Designing a minibinder against a SUF system NifU family Fe-S cluster assembly protein

The target was a SUF system NifU family Fe-S cluster assembly protein.

Target sequence: MAAGPSPVEDELYREIILDHWRNPRRKGHLEPADVTVEGYNPLCGDEVLLTMRVREGSVEAIAFDGHGCSISRASASMMCEGVDGLSVADAADLVRRFKAMMLEGAGAEDLGDLEALQGVARIPLRIKCAVLPWNALLEGLERGEGTVTTEEGPLS

Starting minibinder sequence: SRERRERFFERFVERAEELGLDDNITAREFDEVFEELWEEVEEELTEEERENEEYVKFAIMLEMAILWTVYQERRRARRR

Predicted starting complex, target first:
Amino acid sequence: MAAGPSPVEDELYREIILDHWRNPRRKGHLEPADVTVEGYNPLCGDEVLLTMRVREGSVEAIAFDGHGCSISRASASMMCEGVDGLSVADAADLVRRFKAMMLEGAGAEDLGDLEALQGVARIPLRIKCAVLPWNALLEGLERGEGTVTTEEGPLS
Amino acid sequence: SRERRERFFERFVERAEELGLDDNITAREFDEVFEELWEEVEEELTEEERENEEYVKFAIMLEMAILWTVYQERRRARRR
């Protein structure tokens, strides 16, 4: 039964996205933070600010702030909720799986609320909105400490 | 409704062309055209839709983005 989403499933996915936009999880700014990342998408003007604490190889806490469309904000909310408490390795793996869904047409197995963003992969204009926070997260995980600024494509 | 969606998309395309926007339209430009035209759709909303306007607006925005994507793919195919 691998047909595309039914009308009922599409409606549920939209509600999940709107819920994360209206009621963002982990919106804010951590103090103190081990890593701060500023991500920017020049095509739509979206900005994300990530702050996180990494302890003993795990994402102990993470928060996001910034200005963005409903899709980038919902994606950041889902991301922060999903990576909180994961090891750095598991968080990086989640980034890989999410990006595979968005960029390569991979399925949404074990992605939880992130499955709601699968339909956005059909909208090239919005794919970069959805992936912006995830690229910022990956940069932060790779640096491990300090402040990083990154910029999305087509310039990336 | 399907008729409302089709009329709105036709107007979206017409307005984008008036502004010189094409298959390279940015998400910001798309959203600006969408917001400009939203006032007209807003007047056609049912009472039920008005009670949940943020959801309806988001759903219509996604539908327009999908239709625009298909429209661009068809234009590219014809140029081949």

All structures and effects on binding described here were computed, and none has been tested by experiment.

The first variant, R28W/A59W/A65V/T69I, was compared with the starting design as the reference. Binder R28 had rested against target C44, while on the binder's fourth helix A59 had grazed target R14, A65 had met I123 and T69 had met P124. The combination was predicted to be severely damaging. No reliable bound arrangement emerged. Two tryptophans and a branched valine may have crowded the interface, but their effects could not be separated.

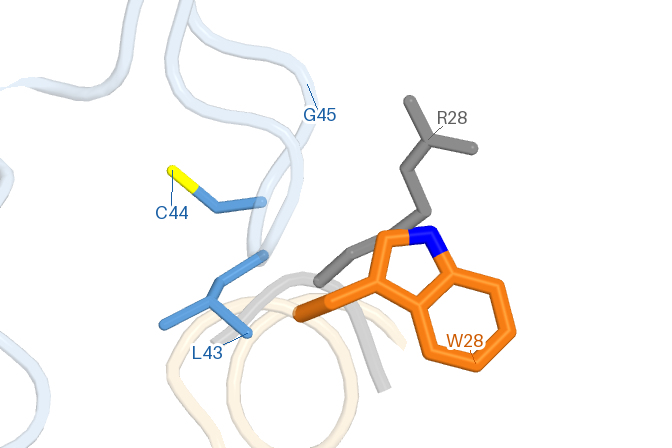
R28W beside target L43, C44 and G45, with the old side chain in gray, the new one in orange and target residues in blue. Each close-up shows one of several predicted models, with close polar atoms joined by dashes; a bond that most other predictions lack is treated as absent in the text.

In T26I/F30I/F58H/E63N, T26 had lightly touched target L43 and L125, F30 had leaned on L125, and E63 had no lasting partner. Binder F58 had covered target R14, I17, L18, S70 and I71. The calculation strongly disfavored this variant. Its placement on the target was uncertain, possibly because both phenylalanines had given way to smaller residues, one of them polar.

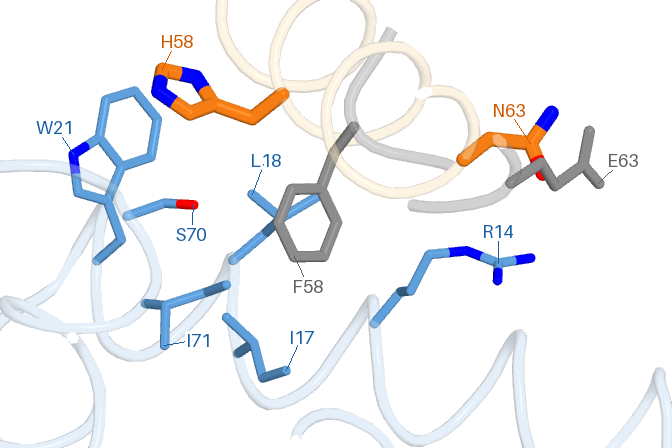
F58H and E63N with target R14, I17, L18, W21, S70 and I71.

A59S added a hydroxyl to the alanine at the fringe of target R14. This was predicted to be advantageous and became the reference. The serine lay more fully against R14, binder E63 gained a salt bridge to the same arginine, and binder R28 formed a hydrogen bond to the backbone of target C44, although binder E54 lost target W21. A small polar residue probably suited the charged neighborhood of R14.

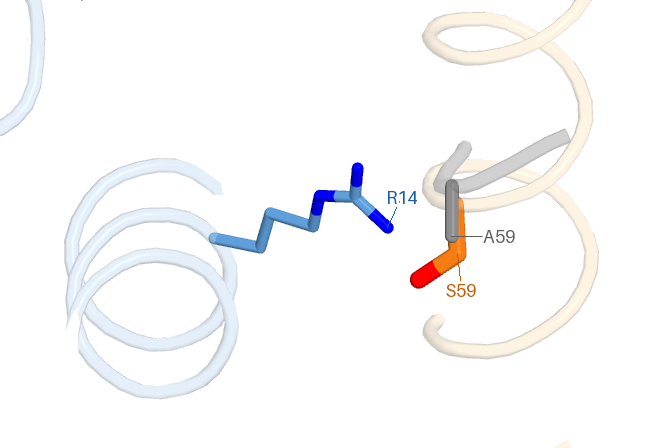
A59S next to target R14.

E54D/F58L/A65G shortened three residues of the fourth helix. In the reference, E54 had touched target L18 and formed a salt bridge with R22, F58 had contacted target R14 and I17, and A65 had sat against I123. The calculation favored the set, and it was carried forward. D54 kept the glutamate's partners, L58 added target L18, and G65 only brushed I123. Less bulk may have let the helix settle better, though no single mutation could be credited.

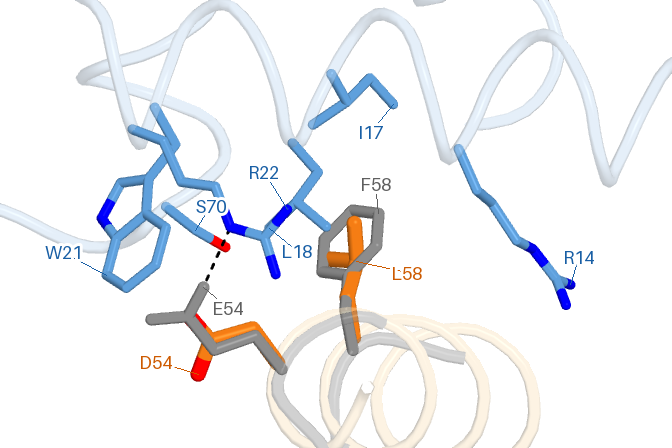
F58L and E54D among target R14, I17, L18, W21, R22 and S70.

D31V replaced an aspartate in the binder's second helix that had formed a salt bridge with target R126. A heavily damaging effect was predicted, and the complex could no longer be modeled with confidence. Valine cannot balance an arginine's charge, so this ion pair was probably an important anchor.

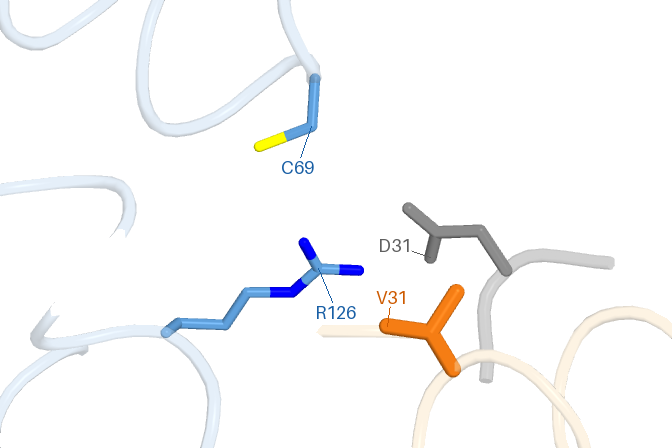
D31V near target C69 and R126.

A27T/G65T/T69F enlarged A27, which had touched target L125, along with G65 at the edge of target I123 and T69 against P124. It was strongly disfavored by the calculation. T27 met target C44 and C129 instead, T65 reached I123 and L125, and F69 stayed on P124. Meanwhile binder R28 lost target C44, and binder E63 lost its salt bridge to R14. The added bulk seemed to make local contacts by shifting the binder away from others.

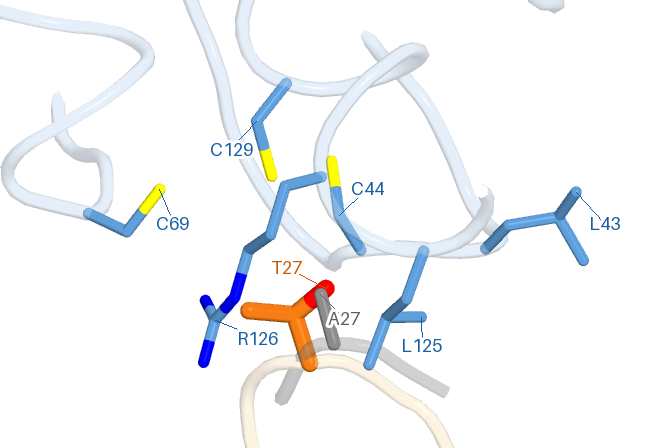
A27T with target L43, C44, C69, L125, R126 and C129.

F30K put a lysine in place of the second-helix ring that had rested on target L125. The mutation was predicted to be very damaging, leaving no dependable pose. It likely removed hydrophobic cover from the leucine while bringing a positive charge close to target R126.

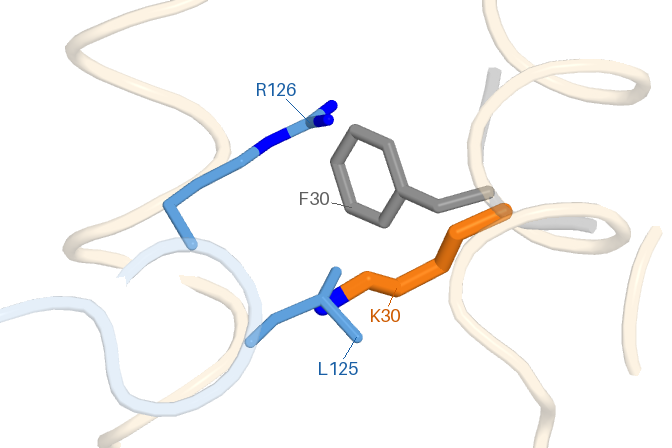
F30K, overlaid on the earlier design's pose, beside target L125 and R126.

I25M altered a binder loop residue that had only skimmed target L125. It was predicted to be tolerated, and the reference was unchanged. Methionine made the same marginal contact, suggesting that this position contributed little. The hydrogen bond from binder R28 to target C44 disappeared at no evident cost.

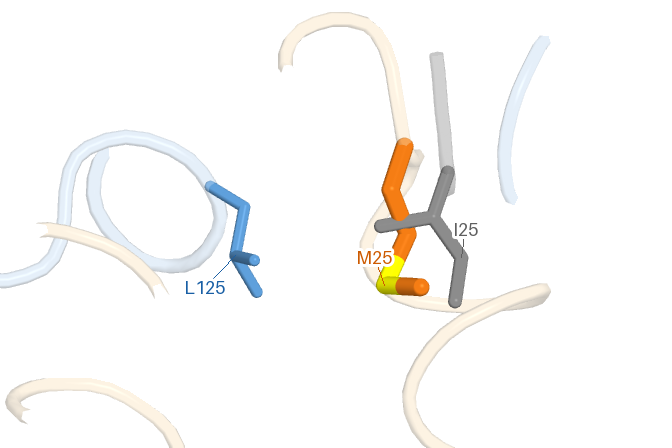
I25M next to target L125.

I25A/A27S/R28N changed I25 and A27, both beside target L125, and R28, which had touched target C44 and bonded to its backbone. The calculation disfavored this combination. A25 left the interface, S27 remained on L125, and N28 touched C44 without the hydrogen bond. Binder T26 also lost target L43, while binder N52 gained a hydrogen bond to target R22. Since the C44 bond had already seemed dispensable, thinner nonpolar contact around the loop was the more plausible cause.

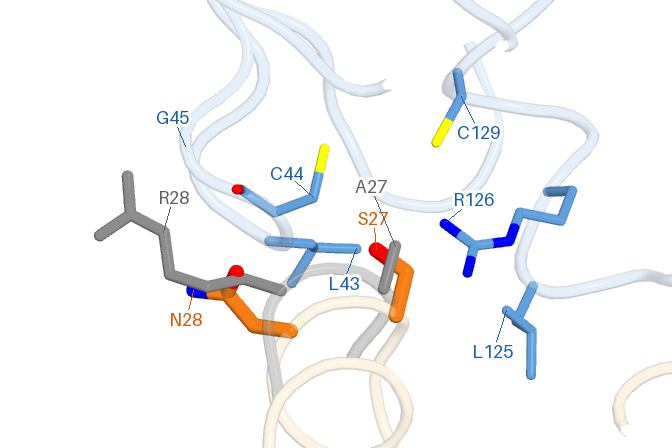
A27S and R28N with target L43, C44, G45, L125, R126 and C129.

I66A trimmed a fourth-helix residue that had lain against target I123. The prediction was that it would be tolerated, with no gain to carry forward. Alanine scarcely reached I123, while binder M61 picked up target I71. Either that compensated, or the isoleucine had mattered little.

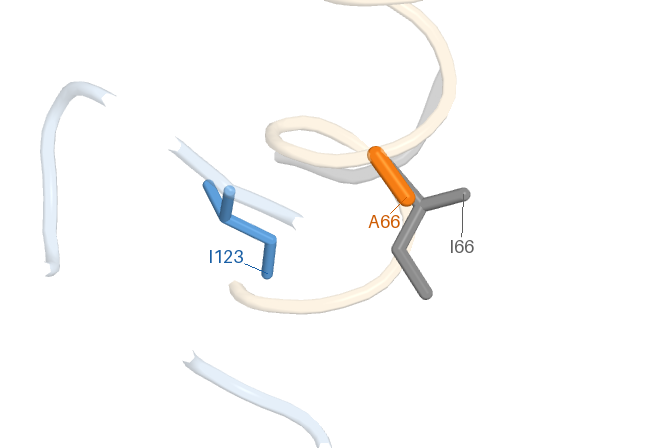
I66A beside target I123.

R28A/E51R/L58F/E63D removed the arginine bonded to target C44 and reversed the charge of E51, which had no steady partner in the target. It also restored phenylalanine where L58 had touched target R14, I17 and L18, and shortened the acid paired with R14. This variant was predicted to be advantageous and became the new reference. A28 still touched C44, R51 stayed clear of the target, and D63 kept the salt bridge. F58 extended to target S70 and I71, and the backbone of binder S59 formed a hydrogen bond to R14. Broader coverage and better coordination of the arginine could both have helped, but neither was isolated.

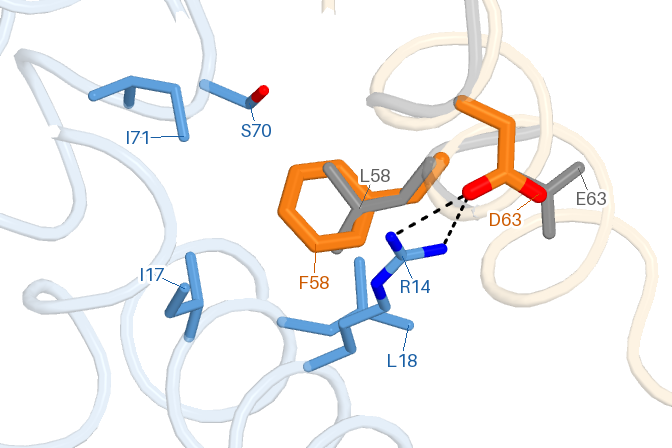
L58F and E63D with target R14, I17, L18, S70 and I71.

A27D/D31E/T69E placed acids at A27, now against target C44, and at T69, against P124, and lengthened the aspartate paired with target R126. The calculation disfavored it by a wide margin and found no convincing bound position. Charges at two largely nonpolar contacts may have been costly, as may the altered reach of the salt bridge.

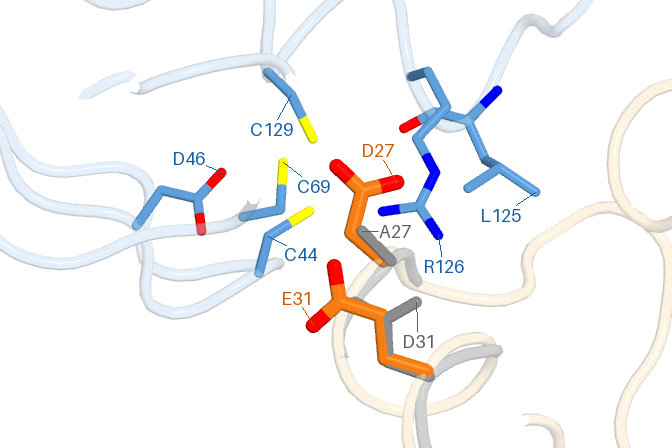
A27D and D31E, overlaid on the earlier design's pose, near target C44, D46, C69, L125, R126 and C129.

In S59N/D63E/I66E, S59 had formed hydrogen bonds with target R14, D63 had paired with the same arginine, and I66 had touched I123. The set was predicted to be damaging. N59 kept a hydrogen bond to R14 but lost the one made by its backbone, and E63 preserved the salt bridge. E66 stayed on I123 and gained a salt bridge to target R122. That extra pair evidently did not suffice, perhaps because the longer residues fitted less well around R14.

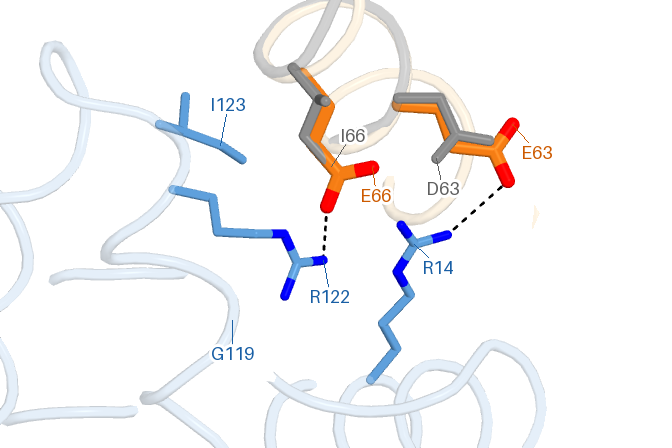
I66E and D63E with target R14, G119, R122 and I123.

I25F/A27V/F30L/S59Y changed the slight contact of I25 and the fuller one of F30 with target L125, together with A27 at target C44 and S59 at R14. Severe damage was predicted, and the binder had no trustworthy placement. Tyrosine may have been too large for the serine's site, although any of the four mutations could have contributed.

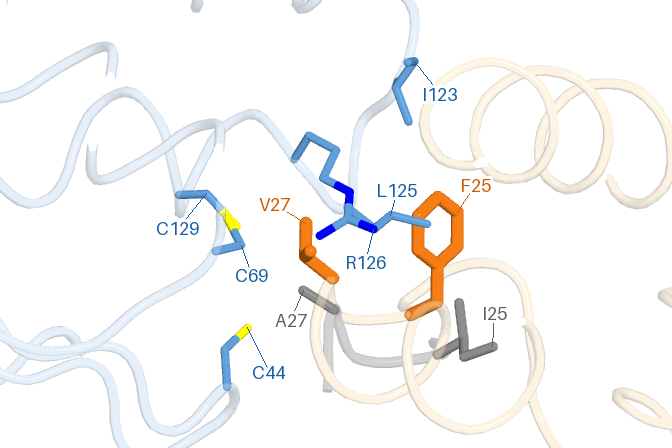
A27V and I25F, overlaid on the earlier design's pose, near target C44, C69, I123, L125, R126 and C129.

I25V/Y55L/F58Y/G65A involved two peripheral residues, I25 near target L125 and G65 near I123, and two aromatics. Y55 had spanned target R14, E15 and L18, and F58 had covered the patch from I17 to I71. The calculation came out strongly against this variant, with no secure pose. Alanine at 65 had been present in earlier references, so suspicion fell more on the lost ring at 55 or a hydroxyl introduced into the mostly nonpolar site at 58.

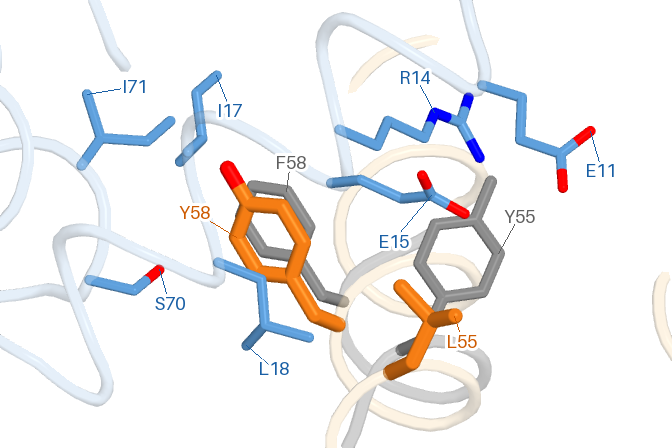
F58Y and Y55L among target E11, R14, E15, I17, L18, S70 and I71.

F30G deleted the side chain that had covered target L125. This was predicted to be highly damaging. Glycine made no lasting target contact, and closer contact between binder I25 and L125 did not make up for it. The lost hydrophobic surface was the likely cause, perhaps compounded by glycine loosening the helix.

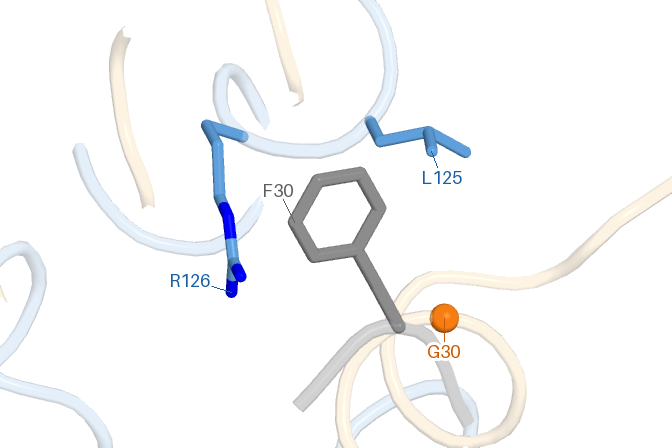
F30G beside target L125 and R126.

I66L moved the branch point of the side chain resting on target I123. The swap was predicted to be tolerated and was not adopted. Leucine touched target R122 instead. As with alanine, the result suggested that close contact with I123 was optional at this position.

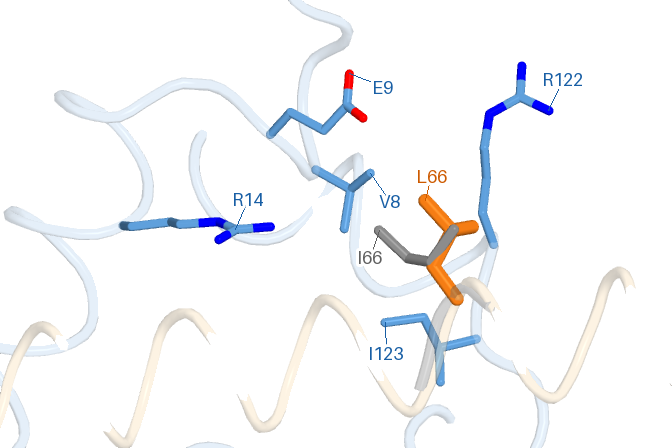
I66L with target V8, E9, R14, R122 and I123.

F30L exchanged the ring on target L125 for an aliphatic side chain. It was disfavored by the calculation, though less than lysine or glycine had been. Leucine still touched L125, but binder F58 lost target I71 while binder Y55 gained target E11, hinting at a shifted pose. Hydrophobicity apparently supplied only part of what phenylalanine offered. The milder penalty also implied that F30L alone did not explain the earlier result for I25F/A27V/F30L/S59Y.

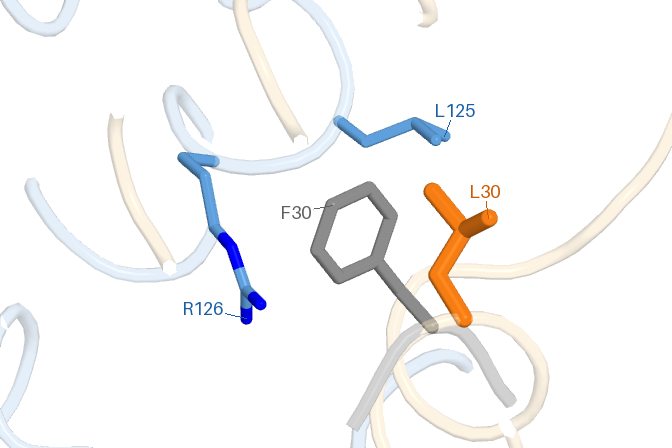
F30L beside target L125 and R126.

I25M/Y55F/F58L changed the loop residue at the margin of target L125, removed the hydroxyl from Y55 over target R14, E15 and L18, and shrank F58, which had reached R14, I17, L18, S70 and I71. The trio was predicted to be tolerated, leaving the reference in place. M25 remained marginal, F55 kept the tyrosine's partners, and L58 held only I17 and L18. The tyrosine hydroxyl and the wider reach of F58 thus appeared nonessential, at least in this combination.

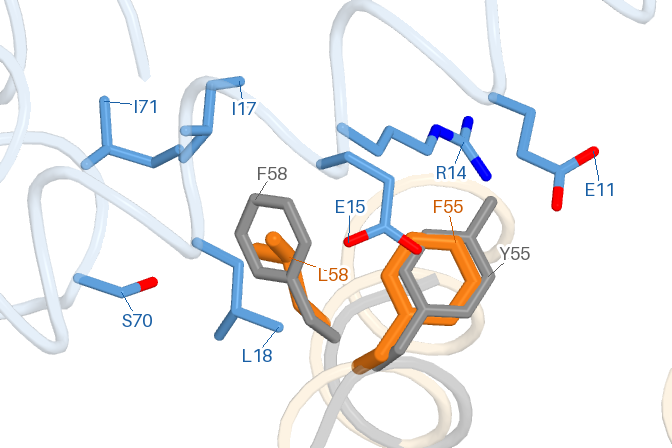
F58L and Y55F among target E11, R14, E15, I17, L18, S70 and I71.

The best design was the reference established by R28A/E51R/L58F/E63D. It differed from the start by R28A/E51R/E54D/A59S/E63D/A65G, had a confidently modeled interface, and was predicted to bind far better.

Final minibinder sequence: SRERRERFFERFVERAEELGLDDNITAAEFDEVFEELWEEVEEELTEEERRNEDYVKFSIMLDMGILWTVYQERRRARRR

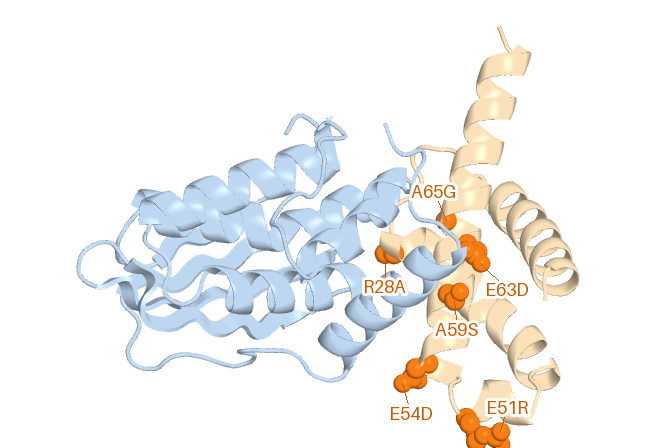
The final complex, with the target in pale blue, the binder in pale orange and side chains that differ from the start as orange spheres.

Overall, the predictions favored a binder that held two regions of this target. At target L125 and R126, they called for a large hydrophobe at binder position 30, with phenylalanine the best of those tried, and an acid at 31. Lysine or glycine at 30 and valine at 31 were each very costly on their own. Nearby, alanines at 27 and 28 were enough to meet target C44.

Along the target helix bearing R14, I17 and L18, the predictions favored an aromatic at binder position 55 and phenylalanine or leucine at 58. Serine at 59, the only mutation shown to help by itself, joined an acid at 63 in holding target R14, while an acid at 54 paired with target R22. Positions 25 and 66 accepted the nonpolar replacements tested singly.

The calculations argued against larger residues at binder positions 27, 59 and 65, polar rings at 58, and replacing T69 against target P124. These cautions were less certain, because each came from variants with several mutations.